The target is a histone acetyltransferase Rv0428c-like SH3 domain-containing protein from Actinomycetes.

Target sequence: MNQALARLAGLPLGTRVVVRYRIPGGSTDALGELAARDALSCTVATRTGEVVVALADVQLAKEVPPPPPRRDRRII

Starting nanobody (VHH), numbered sequentially along the chain: QVQLVESGGGLVQPRGSLRLSCAASGFTIKTAFVSWYRQAPGKEREMVSTIIVLPGIGNYSDSVKGRFTISRDNAKNTVYLHMNSLKPEDTAVYYCNAELGRRNPWGQGTQVTVSS

Co-folded model of the target and the binder:
Amino acid sequence: MNQALARLAGLPLGTRVVVRYRIPGGSTDALGELAARDALSCTVATRTGEVVVALADVQLAKEVPPPPPRRDRRII
Amino acid sequence: QVQLVESGGGLVQPRGSLRLSCAASGFTIKTAFVSWYRQAPGKEREMVSTIIVLPGIGNYSDSVKGRFTISRDNAKNTVYLHMNSLKPEDTAVYYCNAELGRRNPWGQGTQVTVSS
């Protein structure tokens, strides 16, 4: 918890992140842009929509690289 | 409506100290994710410190670590940046920023000048 929250606190909005968080029955990941946050929550903008994560539920957070570009389209 | 006002900047000698204040109005400062930034002439704005919400949580840039301390006074609705061992390289306009969900107010900035 402390390391994950400290890592999030150091990342500016707009950074691509993965955030693992508690849900009923287990854990799941939110992968995308860190779009918003306040003292108690952060919002990750994923491919399928925005996910609001309570900071108390965060188990892991880190910056991730952007997805690789699609080079195959230029060759084909 | 929601506002942040910085104060406490000024001219200081090297190795001196200053305390900057960031007073919030229109919202409760403890509900926001608060950071201090600075911008020197000709440079991009850079993060200096974020508020420590829990023990062991918070960040300082490498350039200020060990010299600057961030704190919050909930009764005064204010966040402080305690700056010690100041260097000419610390000369900049200092801004506080609050992330309050979808709102992201900035203060107007306060000038800190460390003589060379």

All structures and effects on binding described here are inferred by computation, and none has been measured.

Trial 1 makes two swaps in the binder's CDR1, A32→M and F33→W, and the modelled interaction gets weaker. In the starting design, F33 lies against target A9, R37 and D38, while A32 only grazes target D38 and A39. Both new side chains are larger, so crowding is possible, but the variant cannot be placed reliably and neither swap can be singled out.

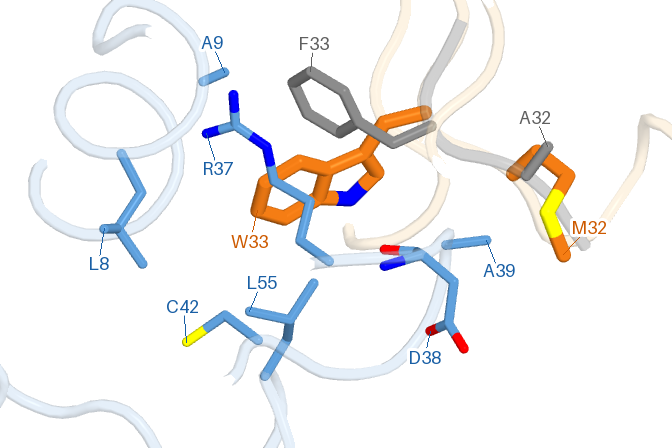
F33→W and A32→M overlaid on the earlier design's pose, with old side chains in gray, new ones in orange and target residues, including A9, R37 and D38, in blue. Each close-up shows one of several predicted models, with close polar atoms joined by dashes; only those that persist from model to model count as bonds in the text.

Trial 2, T50→F in CDR2, is predicted to weaken binding relative to the starting design. The small threonine sits against A9 in a target helix. With phenylalanine the model finds no dependable binding position, perhaps because a ring does not fit so close to the helix.

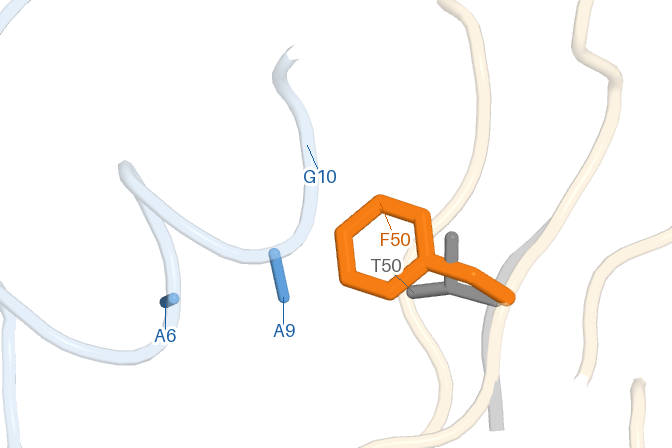
T50→F beside target A6, A9 and G10.

Trial 3 swaps N59→L in CDR2, leaving the nanobody less likely to bind, by the model. N59 hydrogen-bonds to the backbone of target A6. Leucine is similar in size but has no polar group to make that bond, a plausible cost, although the variant's own contacts are uncertain.

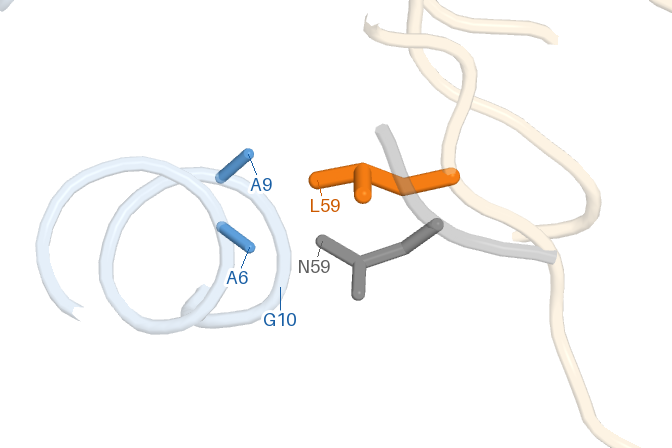
N59→L overlaid on the earlier design's pose, near target A6, A9 and G10.

In trial 4, T50→Y weakens the modelled interaction. As with phenylalanine, no convincing arrangement replaces threonine's contact with target A9. Adding a hydroxyl to the ring does not rescue it, which suggests that bulk is the problem.

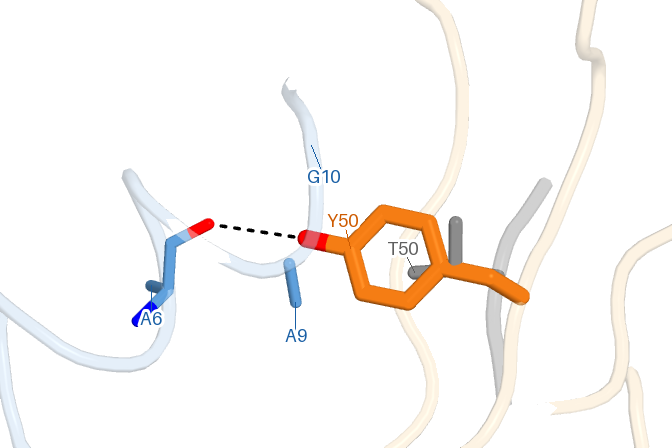
T50→Y beside target A6, A9 and G10.

Trial 5 pairs F33→S with N104→G in CDR3, and is predicted to weaken binding. Serine gives up the ring that covers target A9, R37 and D38, whereas N104 only brushes target L13. The ring looks like the greater loss, but the swaps come together and the resulting complex is uncertain.

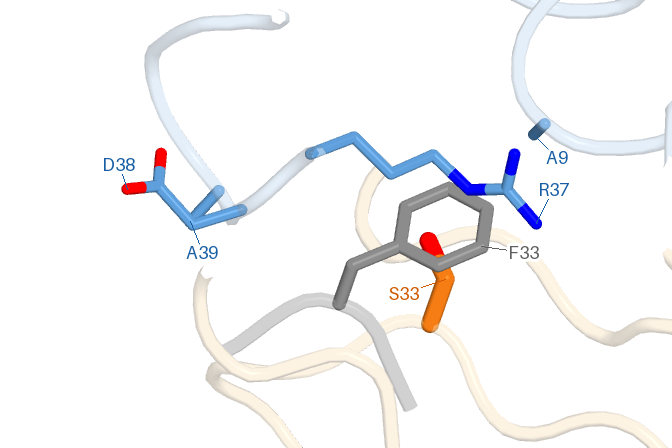
F33→S with target A9, R37, D38 and A39.

Trial 6 combines F33→M with L100→D in CDR3, and the variant is less likely to bind, by the model. A flexible chain replaces the flat ring at 33, and a negative charge appears where L100 skims target R37 and D38. Poorer packing or repulsion from target D38 could be responsible; there is no trustworthy structure to decide between them.

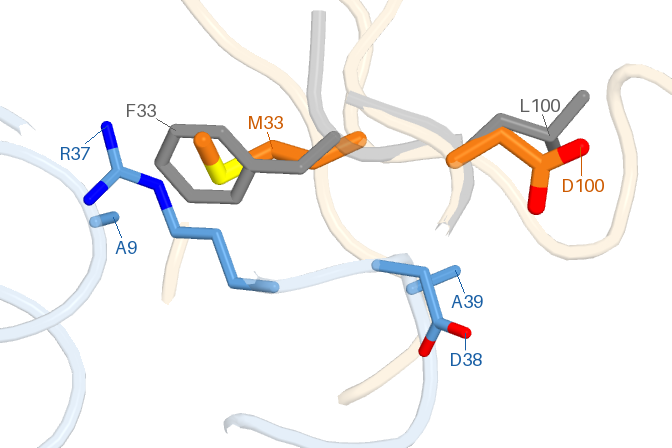
F33→M and L100→D with target A9, R37, D38 and A39.

With I57→W in CDR2, trial 7 gives a weaker modelled interaction. I57 rests on target N2, near the start of the helix. The much larger tryptophan may not fit there, though the model does not settle on a placement for this variant.

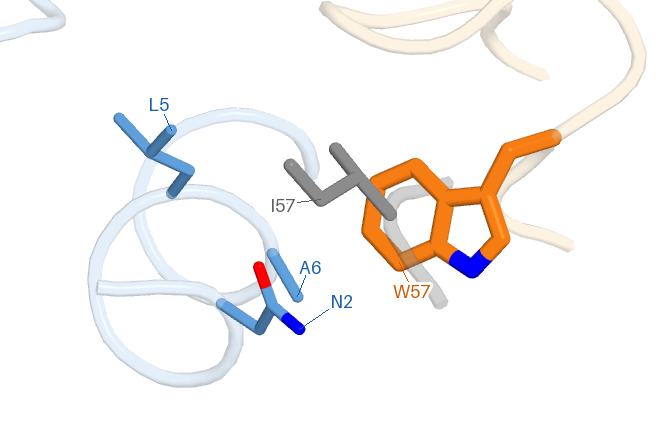
I57→W overlaid on the earlier design's pose, near target N2, L5 and A6.

Trial 8 makes I57→D and L100→H, which together are predicted to weaken binding. Aspartate puts a charge where a hydrophobic side chain meets target N2, and histidine alters a marginal contact with target R37 and D38. The new contacts are unclear, as is each swap's share. The starting design is still the best design so far.

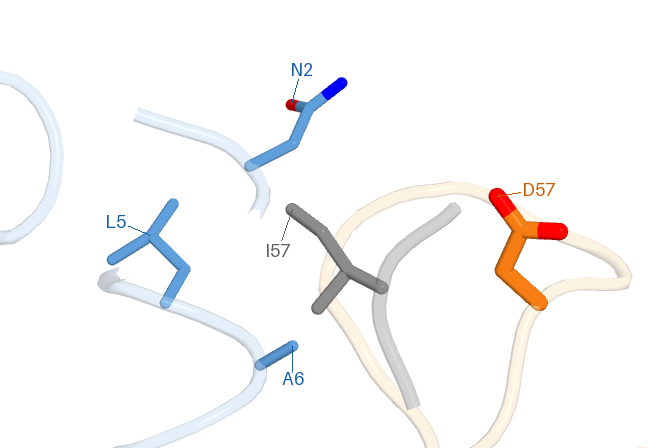
I57→D overlaid on the earlier design's pose, near target N2, L5 and A6.

Trial 9 swaps G58→T in CDR2, and the modelled interaction gets much stronger. G58 has no consistent contact, and T58 only just reaches target A6, so direct contact explains little. The gains appear elsewhere: binder F33 now meets target L55, framework residue M47 meets target P12, and binder T50 hydrogen-bonds to the backbone of target A9. Threonine restricts the backbone more than glycine does, so it may hold CDR2 in a shape that seats the whole face better. G58→T is carried forward.

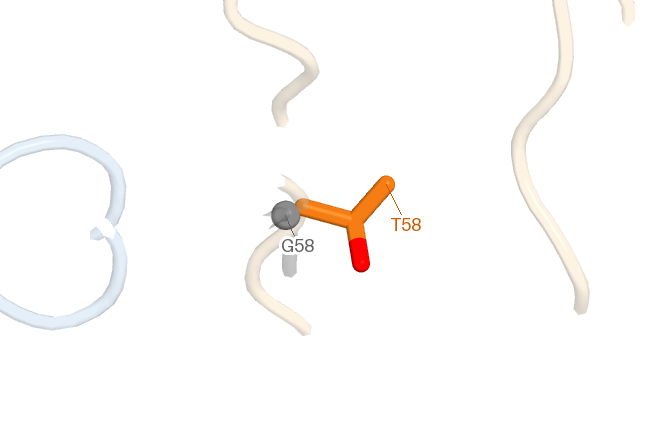
G58→T, with no target residue close enough to be drawn.

Trial 10 adds F33→W and the CDR2 swap L54→S, making the nanobody more likely to bind, by the model. W33 keeps phenylalanine's contacts with target R37, D38 and L55, extends to L8 and A9, and hydrogen-bonds to the backbone of D38. Its larger ring system and NH group seem well suited to spanning helix and strand. S54 drops leucine's faint contacts with target A39 and L40.

The contacts point to tryptophan, but its effect is not isolated. The opposite result in trial 1 could reflect A32→M, or the absence of T58 or S54. Both of trial 10's swaps are kept.

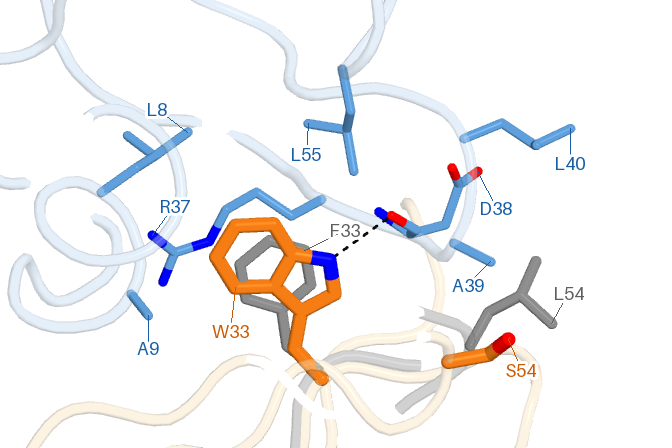
F33→W and L54→S with target L8, A9, R37, D38, A39, L40 and L55.

Trial 11, I57→L, is predicted to weaken binding greatly. In the best design so far, I57 nestles against target L5 and A6, while the leucine variant has no reliable placement. The two side chains are alike in size and hydrophobicity, so isoleucine's branching near the backbone may be what matters.

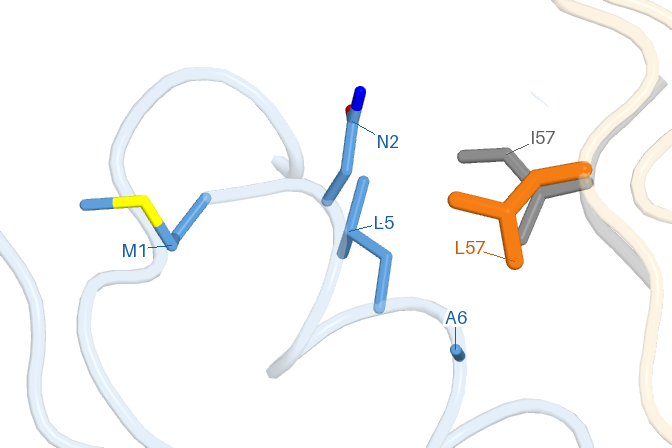
I57→L beside target M1, N2, L5 and A6.

Trial 12 brings T31→G in CDR1 together with P55→L in CDR2, and the design is far more likely to bind, by the model. Position 31 keeps its main-chain hydrogen bond to the backbone of target A39. The binder's new L55 lightly touches target L5, where proline has no lasting contact. These small differences do not account for so large a gain. Both swaps give the backbone more freedom, which might let the loops settle better. The pair joins the best design so far.

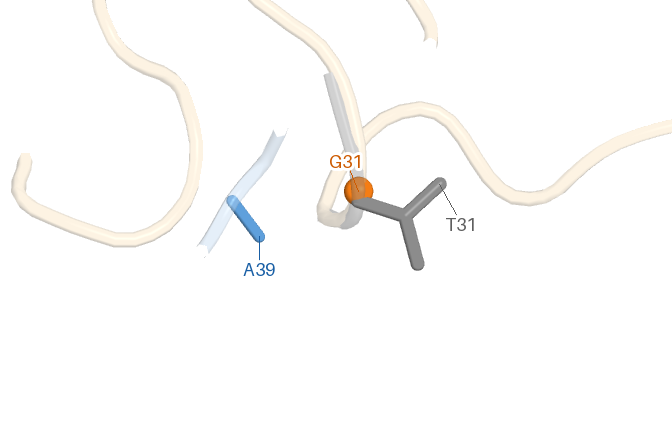
T31→G beside target A39.

In trial 13, E99→Y in CDR3 makes the modelled interaction much weaker. E99 lies against target L13 and forms a salt bridge with target R37. Tyrosine touches both but has no charge to pair with the arginine, and binder M47 also loses its contact with target P12. Packing alone appears to be a poor substitute for the salt bridge.

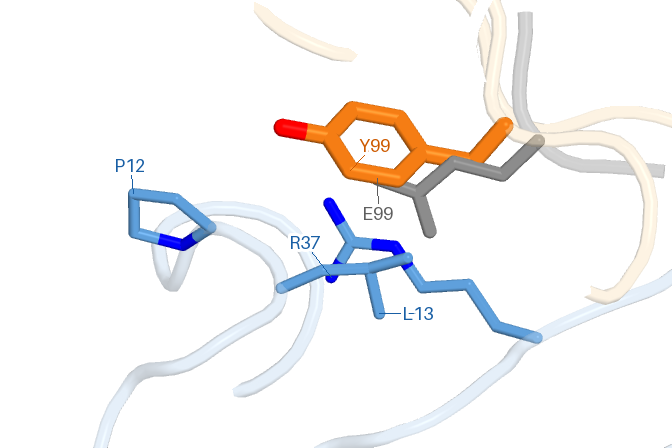
E99→Y with target P12, L13 and R37.

Trial 14 makes K30→S and G31→E in CDR1, and predicted binding stays about the same. Position 30 still grazes target A39, and position 31 still bonds to its backbone. That bond uses only main-chain atoms, which is probably why threonine, glycine and glutamate all support it. Neither swap is kept.

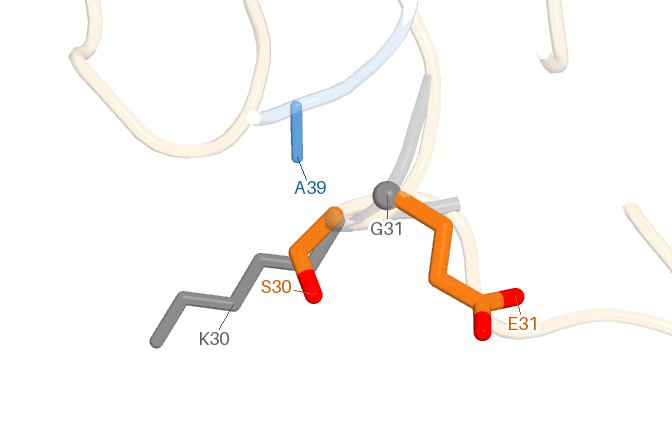
G31→E and K30→S beside target A39.

Trial 15 swaps E99→R, leaving the nanobody far less likely to bind, by the model. The acidic partner of target R37 becomes a positive charge, and no credible complex emerges. Repulsion between the arginines, on top of the lost salt bridge, is a likely reason.

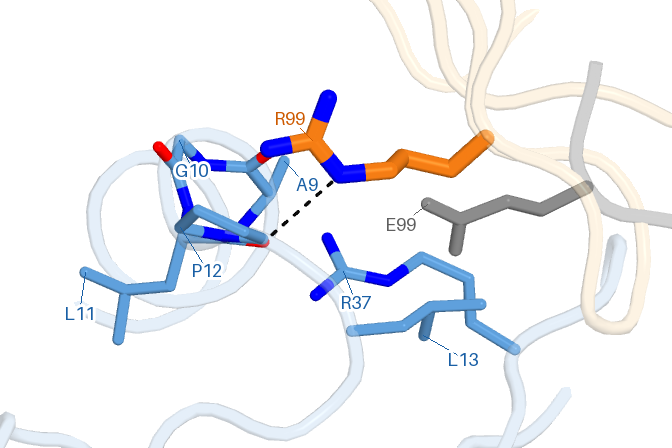
E99→R with target residues including P12, L13 and R37.

Trial 16 combines N59→W with G101→W in CDR3, and is predicted to weaken binding sharply. W59 retains asparagine's contacts with target A9 and G10 but loses the hydrogen bond to A6. W101 keeps glycine's backbone bond to target R37 and adds contact with D38. The lost bond or strain from a bulky residue at 101 could be the cause, and this trial alone cannot separate them.

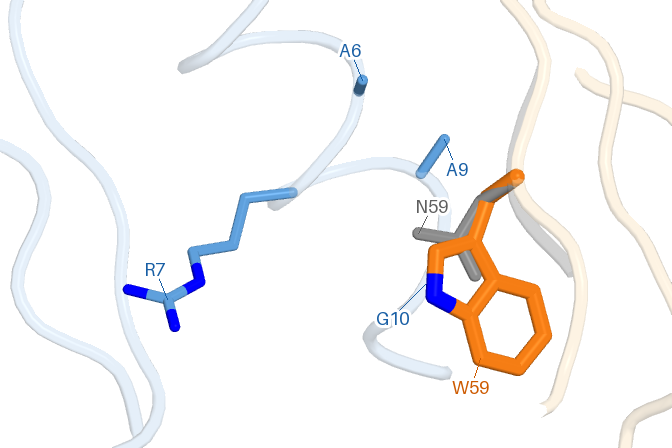
N59→W beside target A6, R7, A9 and G10.

Trial 17 pairs N59→W with L100→R, and the modelled interaction is essentially unchanged. W59 again lies on target A9 and G10 without bonding to A6. R100 brushes target R37 but no longer D38, and binder E99 gains packing against R37. Since W59 is tolerated here, G101→W becomes the likelier cause of the drop in trial 16, although R100 could be offsetting a cost at 59. The best design so far keeps N59 and L100.

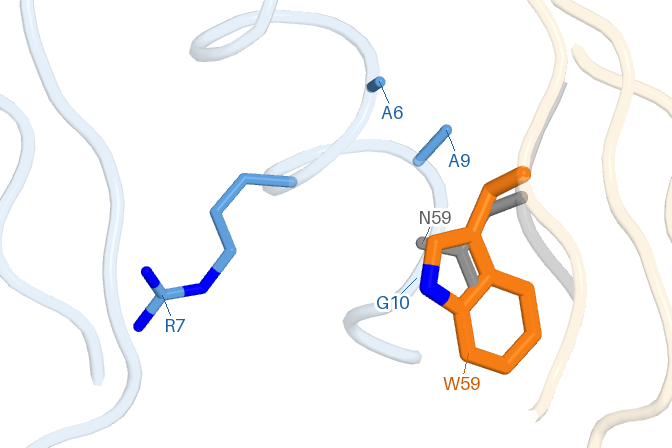
N59→W in trial 17, with target A6, R7, A9 and G10.

With W33→Y in trial 18, the modelled interaction gets much weaker. Tyrosine stays against target R37 and D38 but loses L8, A9 and L55, along with the hydrogen bond to the D38 backbone. This single swap suggests that an aromatic ring is not enough, and that tryptophan's reach and the position of its NH matter.

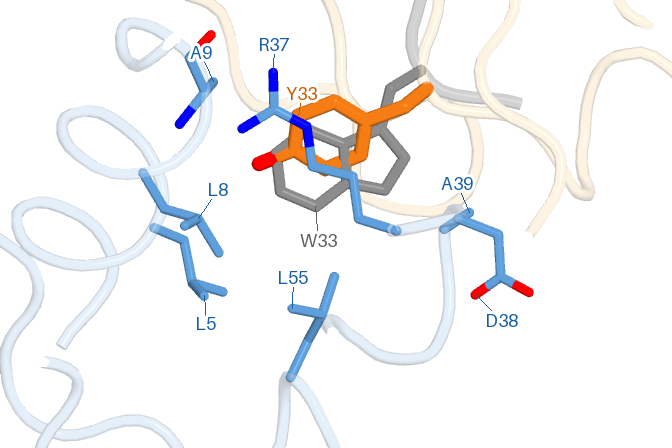
W33→Y with target residues including L8, A9, R37, D38 and L55.

Trial 19, E99→I, is predicted to weaken binding by a wide margin. Isoleucine contacts target L13 and R37 but cannot form the salt bridge. Other contacts shift too: binder S54 gains packing and a hydrogen bond at target A39, and N59 trades packing on target A9 for A6, while W33 loses packing on target D38 and M47 on target P12. Every replacement tried at 99 removes the negative charge and fares much worse, which points to the charge as the key feature.

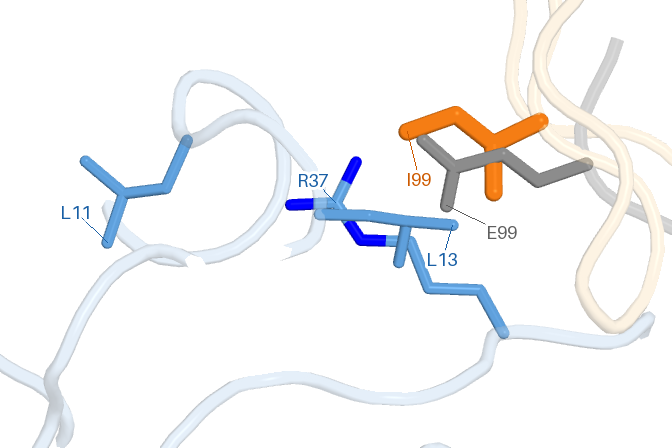
E99→I with target L11, L13 and R37.

The best design overall is the one from trial 12, carrying T31→G, F33→W, L54→S, P55→L and G58→T. It is far more likely to bind, by the model, than the starting design, and its interface is predicted with confidence.

Final sequence: QVQLVESGGGLVQPRGSLRLSCAASGFTIKGAWVSWYRQAPGKEREMVSTIIVSLGITNYSDSVKGRFTISRDNAKNTVYLHMNSLKPEDTAVYYCNAELGRRNPWGQGTQVTVSS

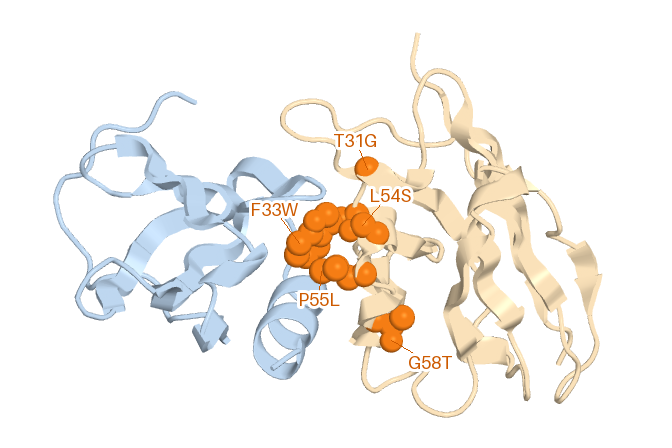
The whole final complex, with the target in pale blue, the binder in pale orange and the side chains that differ from the start as orange spheres.

The predictions favor a binder that grips both the target's N-terminal helix and the strand carrying R37 and D38, with tryptophan at binder position 33 bridging them. Along the helix, they favor isoleucine at 57 and small polar side chains that bond to the target backbone: threonine at 50 and, less strictly, asparagine at 59. Along the strand, they favor glutamate at 99 opposite target R37, supported by main-chain bonds from binder G101 to R37 and from position 31 to target A39 in the adjoining loop. Binder M47 and I52 add hydrophobic packing, and R102 forms a salt bridge with target E50, though none of these is varied.

Positions with little direct contact also count, probably by shaping the loops: threonine at 58 is favored, as is the pairing of glycine at 31 with leucine at 55. The predictions argue against aromatic rings at 50, tyrosine in place of W33, even a conservative replacement of I57, and loss of the negative charge at 99. More tentatively, they also disfavor non-aromatic side chains at 33 and bulk at 101.